Biochemist: How does a nanobody grip a surface where a few greasy strand residues lie among glutamates and lysines? That is the problem posed by this site on a sugar 3,4-ketoisomerase QdtA cupin domain-containing protein.

The target sequence is: MKILQGGFFEDHRGIVSFNNLLDLNLVKRMYVIENIDKEICRAWQGHQIEKRWFVAVNGLFEIKVVKIDDFKTPSDKLESESFVLKGKSMDSLYIEEGHATSIQALEPNSKLVVFSDYNLGEIKDDYKFDSQKWKH

The starting nanobody is: EVQLVESGGGLVQAGGSLRLFCAASGFTVSKYLIAWLRQAPGKRREWVALINSNGQIVYADSVKDRFTISRDNAKNTVSLQMNSLKPEDTAIYFCARYGGSVPILWGQGTQVTVSS

The predicted pose of the binder on its target:
């Protein structure tokens, strides 16, 4: 996992926010997550093969990431790593294959764009684990 | 019993400085995302600074370069150094613990008043 730093320009017309480090040639699909309220946590979604890029376009998110040892029977003792994504900055969290994520908005009206390197339905790579499996 | 207790608020002149403290009991602050939020009269509560379990620090644009969040793991505390204070920084300041699998925990708040 690593942060791909974004940026923005601001003038009298408004703001242009960008990320020039995310390689769009790798991306085959995208979607947007907006939770109904900030207390909802989307956990744990795993991908054995898919790579993902997360970008907060509005608001504030905490993304927790766990490297999975065995997708059939993952250990309950795996440690999570926390990343915070803030809108305006357009930083992207890049996540390699073999990880699970939890997603929580930290303020209202937060919107997260998710990119993947596989088209929808191209592979069977969705793994769900109990939301309490890796607490914190 | 899990608890957060804020302290260090008070009255200060514009341009001055103040340091807030958040003492945690019943849990380890370094394992959670801890945030400072504030609520001015008639306004909604807004976050101003946070530190996560990975040590990442994020500031709201309105306080960046003036406020500094820090964590003391030995004392199990989080603090907020506030410099170059402005009247618009007047608010009740709260310390909060976030965690996706646990409820958000709030302190009672400490009043900061910045006079012109």
């Amino acid at each position: 996992m690593k942060i791909l730093q974004g940026g923005f320009f601001e003038d009298h017309r408004g703001i242009v926010s960008f990320n020039n480090l995310l390689d769009l040639n790798l991306v085959k699909r995208m979607y947007v997550i907006e939770n109904i309220d900030k207390e909802i946590c989307r956990a744990w979604q795993g991908h054995q093969i898919e790579k993902r890029w997360f970008v907060a376009v509005n608001g504030l998110f905490e993304i927790k990431v766990v490297k999975i040892d065995d997708f059939k029977t993952p250990s309950d003792k795996l440690e999570s790593e926390s990343f915070v994504l803030k809108g305006k900055s357009m930083d992207s969290l890049y996540i390699e294959e073999g990880h699970a994520t939890s997603i929580q908005a930290l303020e209202p009206n937060s919107k997260l764009v998710v990119f993947s390197d596989y088209n929808l339905g191209e592979i069977k790579d969705d793994y769900k684990f109990d939301s309490q499996k890796w607490k914190h | 019993e899990v608890q957060l207790v804020e302290s260090g608020g008070g009255l200060v002149q514009a341009g001055g400085s103040l340091r807030l403290f958040c003492a945690a009991s019943g849990f380890t602050v370094s394992k959670y995302l801890i945030a400072w939020l504030r609520q001015a009269p008639g306004k909604r509560r807004e976050w101003v600074a946070l530190i996560n379990s990975n040590g990442q620090i994020v500031y709201a644009d309105s306080v960046k370069d003036r406020f500094t969040i820090s964590r003391d793991n030995a004392k199990n505390t989080v603090s907020l150094q506030m410099n170059s204070l402005k009247p618009e920084d007047t608010a009740i300041y709260f310390c909060a613990r976030y965690g996706g699998s646990v409820p958000i925990l709030w302190g009672q708040g400490t009043q900061v008043t910045v006079s012109s």

Structural biologist: It has to cover the hydrophobic patch while leaving the charges paired or in water. Every structure and outcome here is predicted, and none is measured. Numbering runs sequentially along each chain, not by an antibody scheme.

At the start, the nanobody's CDR2 lies along target E81 to K86, CDR1 meets target E62 and H136, and CDR3 reaches target Q104 and L106. Framework W47 rests on target L60 and K86 and hydrogen-bonds to E107, while framework D61 forms salt bridges with target K86 and K88. Each design mutates the best nanobody so far, the incumbent, and is compared with it.

Biochemist: L50 in CDR2 sits against target V84. What does L50V do?

Structural biologist: It scores far below the starting design, and the complex becomes too uncertain to read contacts from. The shorter valine may cover V84 less well, at least in this sequence background.

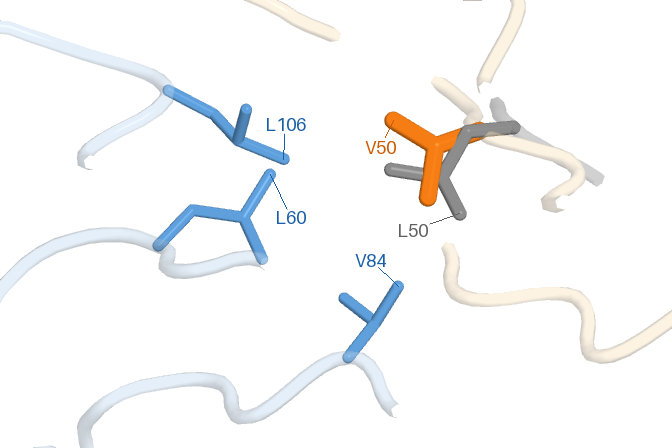
L50V is shown near target L60, V84 and L106, with the old side chain gray, the new one orange and target residues blue. Here and below, any dashes link polar atoms that lie close in one sampled model; the discussion ignores those that don't recur across predictions.

Biochemist: P103 in CDR3 has no steady partner on the target. What about P103K?

Structural biologist: That scores above the start and becomes the incumbent. The lysine just grazes target E39, so a loose charge attraction may help, as may freeing the backbone from proline's ring.

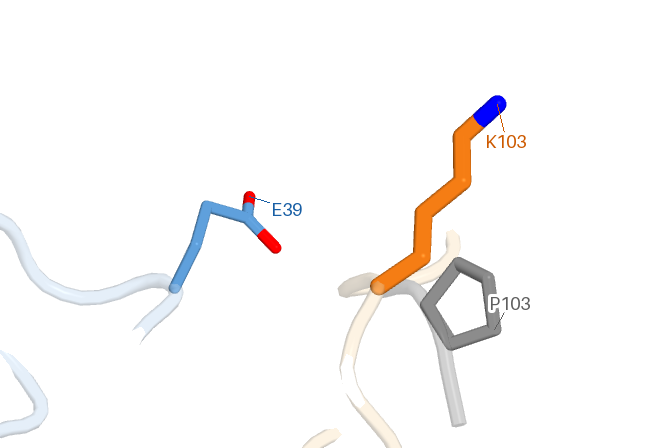
P103K is shown beside target E39.

Biochemist: In CDR3, Y98 leans on target L106, G99 brushes target E62, K64, Q104 and K135, and G100 brushes the latter two. How do Y98V, G99Q and G100Y fare together?

Structural biologist: They score far below the incumbent, with no reliable placement. The loop may need glycine's small size or flexibility, but the three effects cannot be separated.

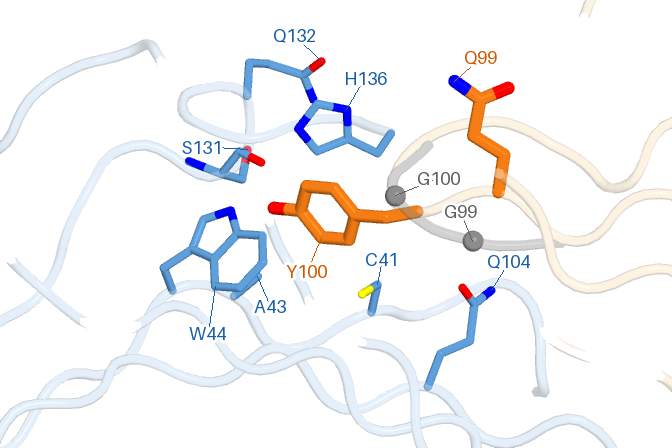
G100Y and G99Q appear with target residues including W44, Q104 and Q132.

Biochemist: And L50D, S101G and V102I? L50 covers target V84, S101 has no stable contact, and V102 skims target E39 and Q132.

Structural biologist: The design falls far below the incumbent, and its docking is uncertain. A carboxylate against hydrophobic V84 is a plausible cost, though the CDR3 mutations could contribute.

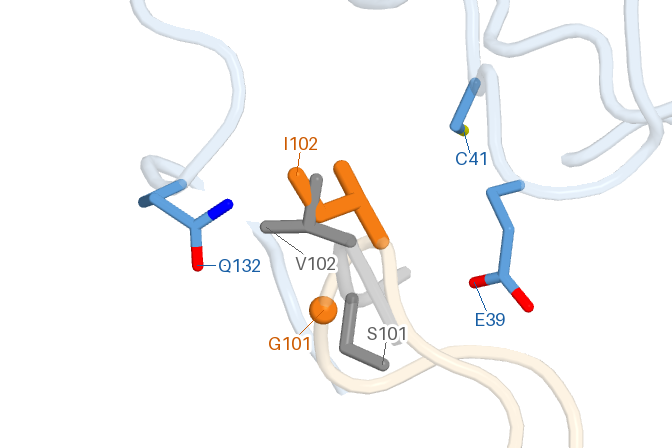
V102I and S101G are overlaid on the incumbent's pose near target E39, C41 and Q132.

Biochemist: In CDR2, S53 grazes target S82, and N54 hydrogen-bonds to target E81 and the S82 backbone. I104 in CDR3 rests on target E39. What follows from S53R, N54D and I104S?

Structural biologist: A score far below the incumbent's, without a trustworthy complex. Aspartate may repel E81, and serine offers E39 less surface to rest against.

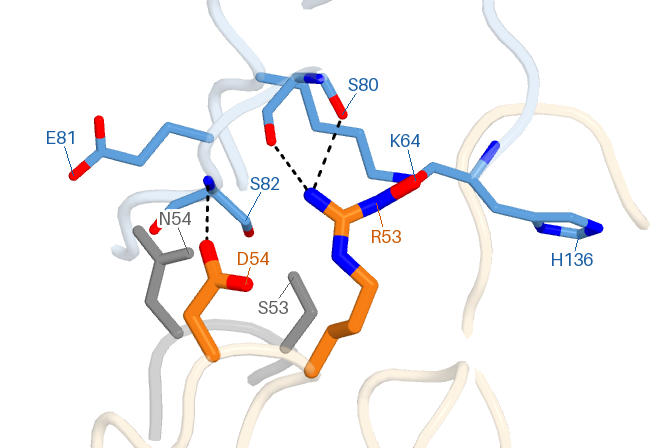
S53R and N54D appear with target K64, S80, E81, S82 and H136.

Biochemist: Consider L33Y, V58Y and G99F. L33 in CDR1 contacts target E62, V58 in CDR2 contacts target V84, and G99 lightly touches target E62 and its neighbors.

Structural biologist: This scores far below the incumbent. No dependable arrangement emerges, so I can only infer that three aromatic rings crowd the interface.

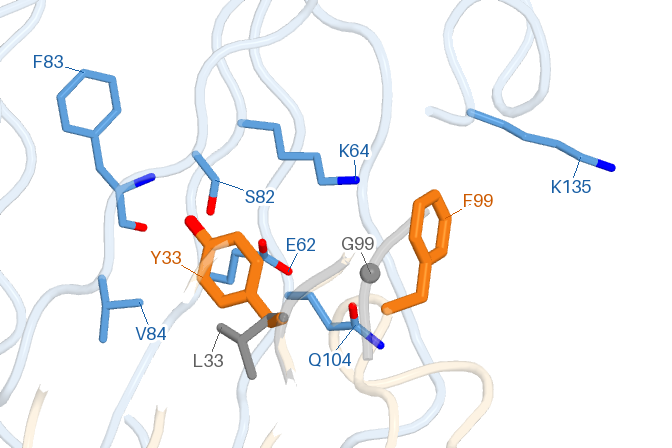
L33Y and G99F are overlaid on the incumbent's pose near target E62, K64, V84 and Q104.

Biochemist: What about N54K, K103P and I104V? N54 bonds to target E81 and S82, while the other two meet target E39, K103 only faintly.

Structural biologist: The combination lands far below the incumbent, its geometry unresolved. Restoring proline presumably gives up the earlier gain, and any attraction between the new lysine and E81 fails to rescue the design.

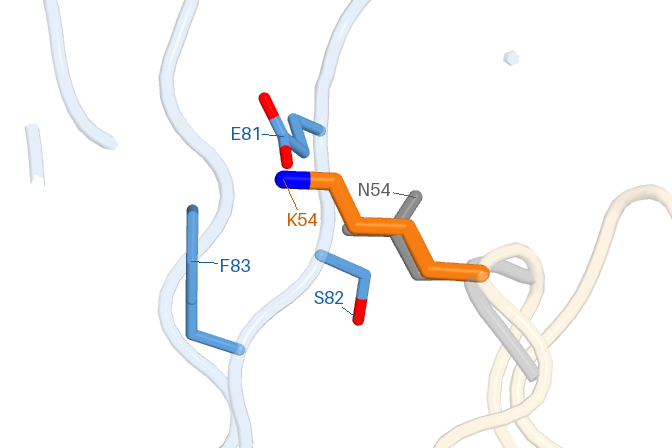
N54K is overlaid on the incumbent's pose beside target E81, S82 and F83.

Biochemist: N52 hydrogen-bonds to both the side chain and backbone of target S82, between L50 on target V84 and N54 on target E81. How does L50Y with N52H and N54R do?

Structural biologist: Far below the incumbent, and the nanobody cannot be placed with confidence. All three side chains grow, which could push CDR2 off the strand and break its hydrogen bonds.

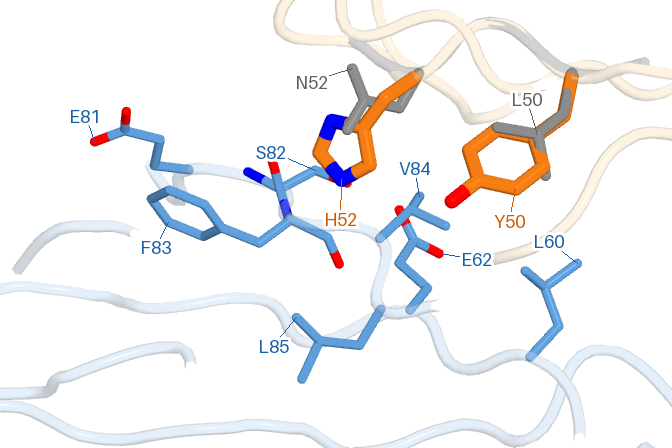
N52H and L50Y are overlaid on the incumbent's pose near target L60, E62, S82 and V84.

Biochemist: Take Y32G, N52S and G99Y. Y32 in CDR1 lies against target H136, N52 holds target S82, and G99 skims the area around target Q104.

Structural biologist: The score drops far below the incumbent's, with no clear binding mode. Lost ring packing, a shorter reach toward S82 and new bulk in CDR3 are all candidate reasons.

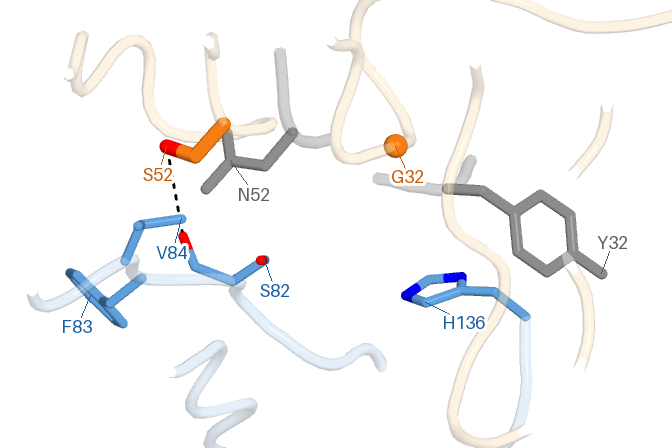
N52S and Y32G appear with target S82, F83, V84 and H136.

Biochemist: What happens with L50V, Y98F and S101N? L50 touches target V84, Y98 touches target L106, and S101 lacks a regular partner.

Structural biologist: The design scores above the incumbent, and all three mutations carry forward. V50 and F98 keep those hydrophobic contacts. N101 hydrogen-bonds to the backbones of target S131 and W134, and through its own backbone to target Q132. Elsewhere, nanobody V58 gains packing against target K86, while N54 loses its packing against target E81.

The asparagine's new bonds are a likely benefit, though no design isolates them. Valine at 50 fares badly on its own in the starting sequence, so its effect seems to depend on context.

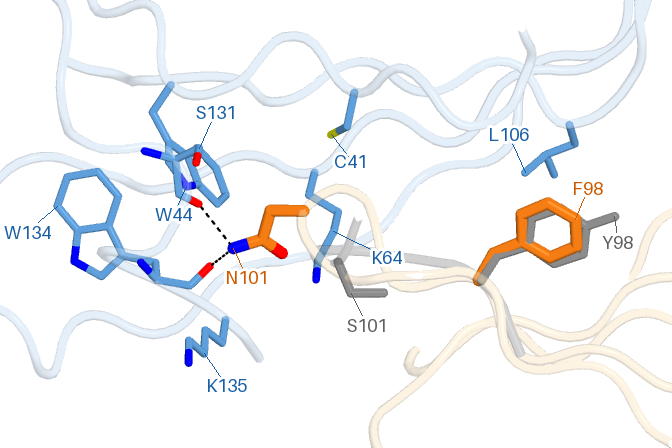
S101N and Y98F appear with target residues including L106, S131 and W134.

Biochemist: Now L33 contacts target E62 and L106, F98 shares L106, and the G99 backbone bonds to target K64. What of L33Y, F98L and G99S?

Structural biologist: They score far below the new incumbent and yield no credible complex. Reshaping both side chains around L106 may spoil the fit, and serine may restrict the loop.

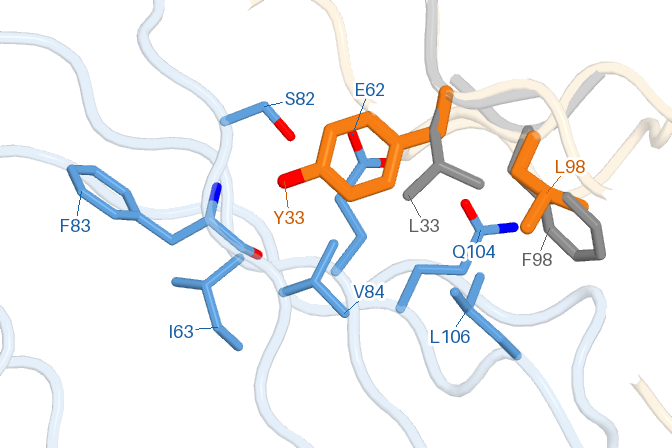
L33Y and F98L are overlaid on the incumbent's pose near target E62, V84, Q104 and L106.

Biochemist: And L33R alone, where the leucine meets target E62 and L106?

Structural biologist: It comes in far below the incumbent, with no settled position. A nearby glutamate does not guarantee a useful salt bridge. Arginine is probably too long and polar for the space leucine fills.

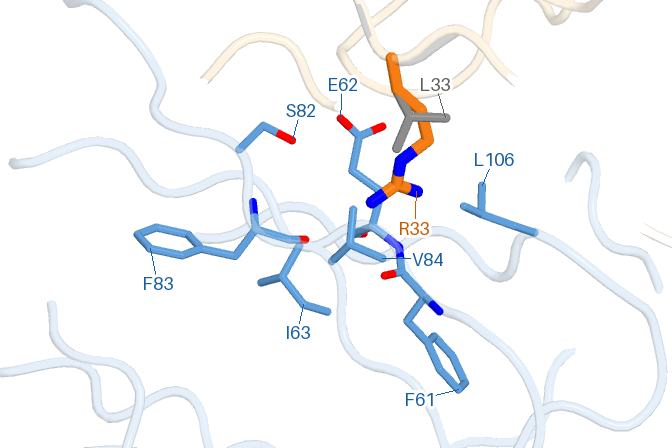
L33R is overlaid on the incumbent's pose near target E62, V84 and L106.

Biochemist: N52 bonds to target S82, S53 brushes it, and the G100 backbone bonds to target Q104. How about N52G, S53T and G100K?

Structural biologist: That set scores far below the incumbent, leaving the contacts unreadable. Glycine removes the amide that holds S82, and lysine may distort CDR3. Either could account for it.

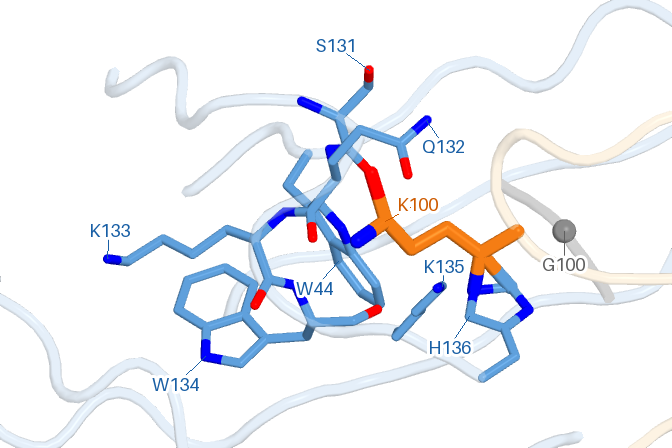
G100K appears with target W44 and S131 through H136.

Biochemist: Q56 in CDR2 rests on target V84 and hydrogen-bonds to its backbone. With F98 on target L106 and G99 bonded to target K64, what do Q56L, F98Y and G99N give?

Structural biologist: A design far below the incumbent. L56 keeps the packing but loses the hydrogen bond, N99 only grazes target Q104 and K135, and nanobody N101 loses its bond to target Q132. Y98 adds a bond to the L106 backbone, but the losses apparently outweigh it.

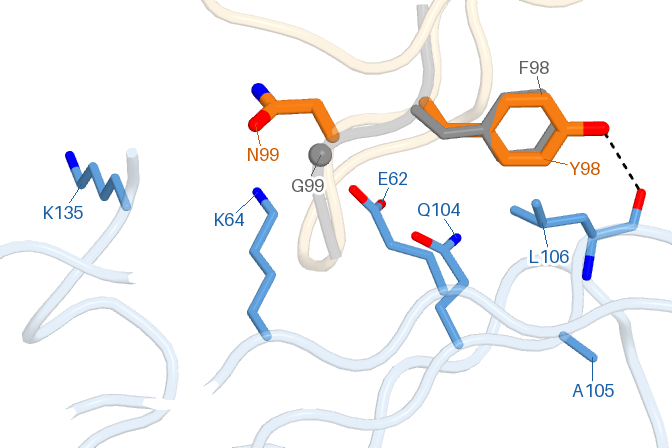
F98Y and G99N appear with target residues including K64, Q104, L106 and K135.

Biochemist: Y59 in CDR2 uses its backbone to hydrogen-bond to target K86. What does Y59L do?

Structural biologist: It scores about level with the incumbent, so tyrosine stays. The bond survives, presumably because it does not depend on the side chain.

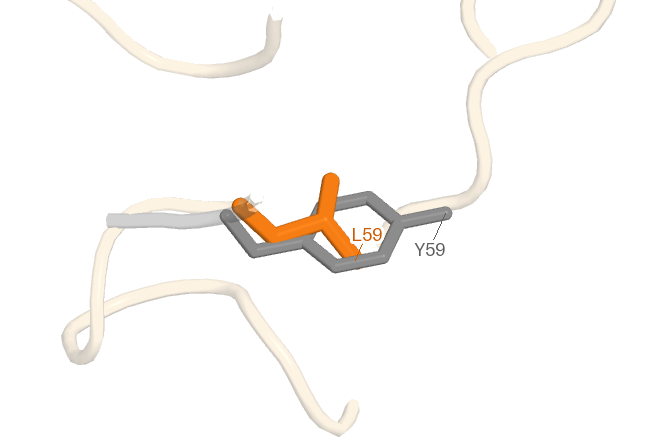
Y59L is shown with no target residue close enough to draw.

Biochemist: And N54D by itself? In this incumbent, N54 bonds to the backbone of target S82.

Structural biologist: It scores below the incumbent. Aspartate keeps that bond but puts a negative charge close to target E81, making repulsion the likely cost.

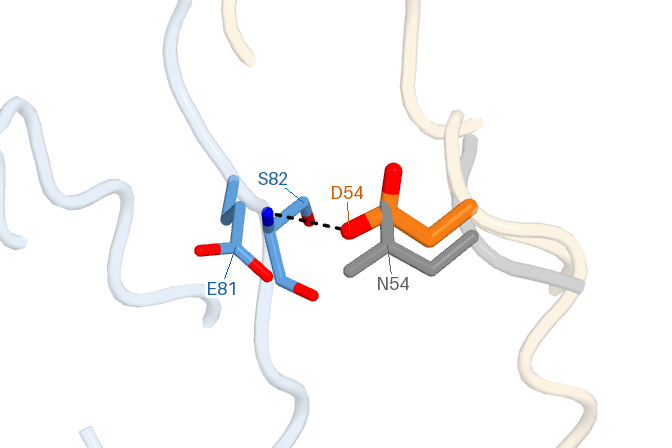
N54D is shown beside target E81 and S82.

Biochemist: I104 in CDR3 lies against target E39. How does I104P compare?

Structural biologist: It scores above the incumbent and replaces it. Proline still rests on E39, and the new contacts arise elsewhere. The nanobody's G99 backbone bonds to target E62, while its N101 meets target C41 and hydrogen-bonds to target S102. Proline may hold the loop in a shape that suits the site.

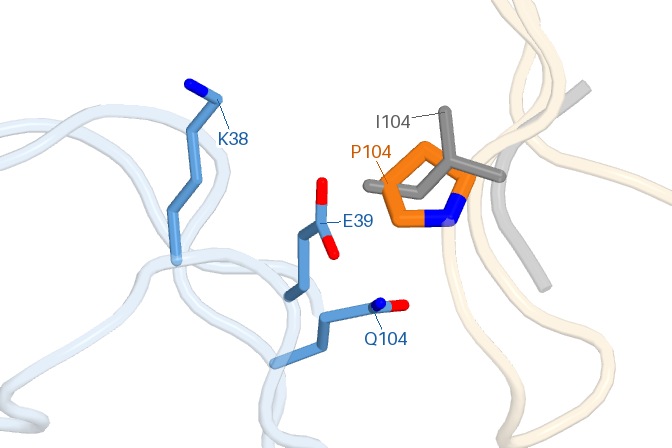
I104P appears with target K38, E39 and Q104.

Biochemist: Here N54 hydrogen-bonds to target E81 as well as the S82 backbone. What about N54Y?

Structural biologist: The score is below the incumbent's. Tyrosine lies against E81 and bonds to the backbone of target S80, which seems a poor exchange for asparagine's bonds.

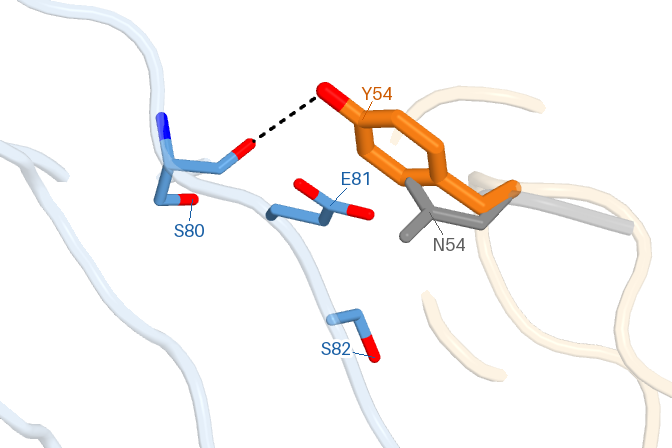
N54Y appears with target S80, E81 and S82.

Biochemist: Which design is best overall?

Structural biologist: The one carrying L50V, Y98F, S101N, P103K and I104P. It scores far above the start, and its interface is predicted with confidence.

Its sequence is: EVQLVESGGGLVQAGGSLRLFCAASGFTVSKYLIAWLRQAPGKRREWVAVINSNGQIVYADSVKDRFTISRDNAKNTVSLQMNSLKPEDTAIYFCARFGGNVKPLWGQGTQVTVSS

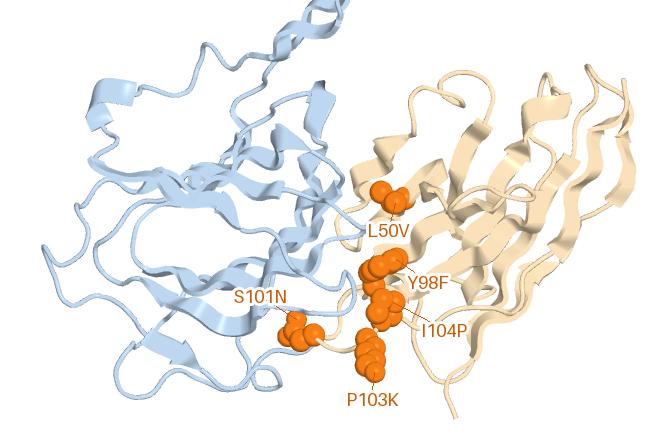
The whole final complex shows the target in pale blue and the nanobody in pale orange, with side chains that differ from the start as orange spheres.

Biochemist: So what does this target want from a binder?

Structural biologist: The predictions favor closely fitted hydrophobic contacts: nanobody V50 and V58 on target V84, L33 and F98 on target L106, and W47 on target L60. Around these they favor neutral amides, with nanobody N52, N54 and Q56 bonding along target E81 to V84, and N101 reaching the backbones of target S131 and W134. Charges pair at the edges, nanobody D61 with target K86 and K88, and nanobody K103 with target E39. W47 and D61 are never varied, so their roles rest on modelled contacts alone.

In CDR3, the predictions favor proline at 104 and keeping the glycines at 99 and 100, although those glycines are only ever replaced alongside other mutations. Nanobody position 59 accepts either tyrosine or leucine. The predictions disfavor arginine at 33, aspartate or tyrosine at 54, and combinations that add bulk against the strands or strip away the CDR2 amides.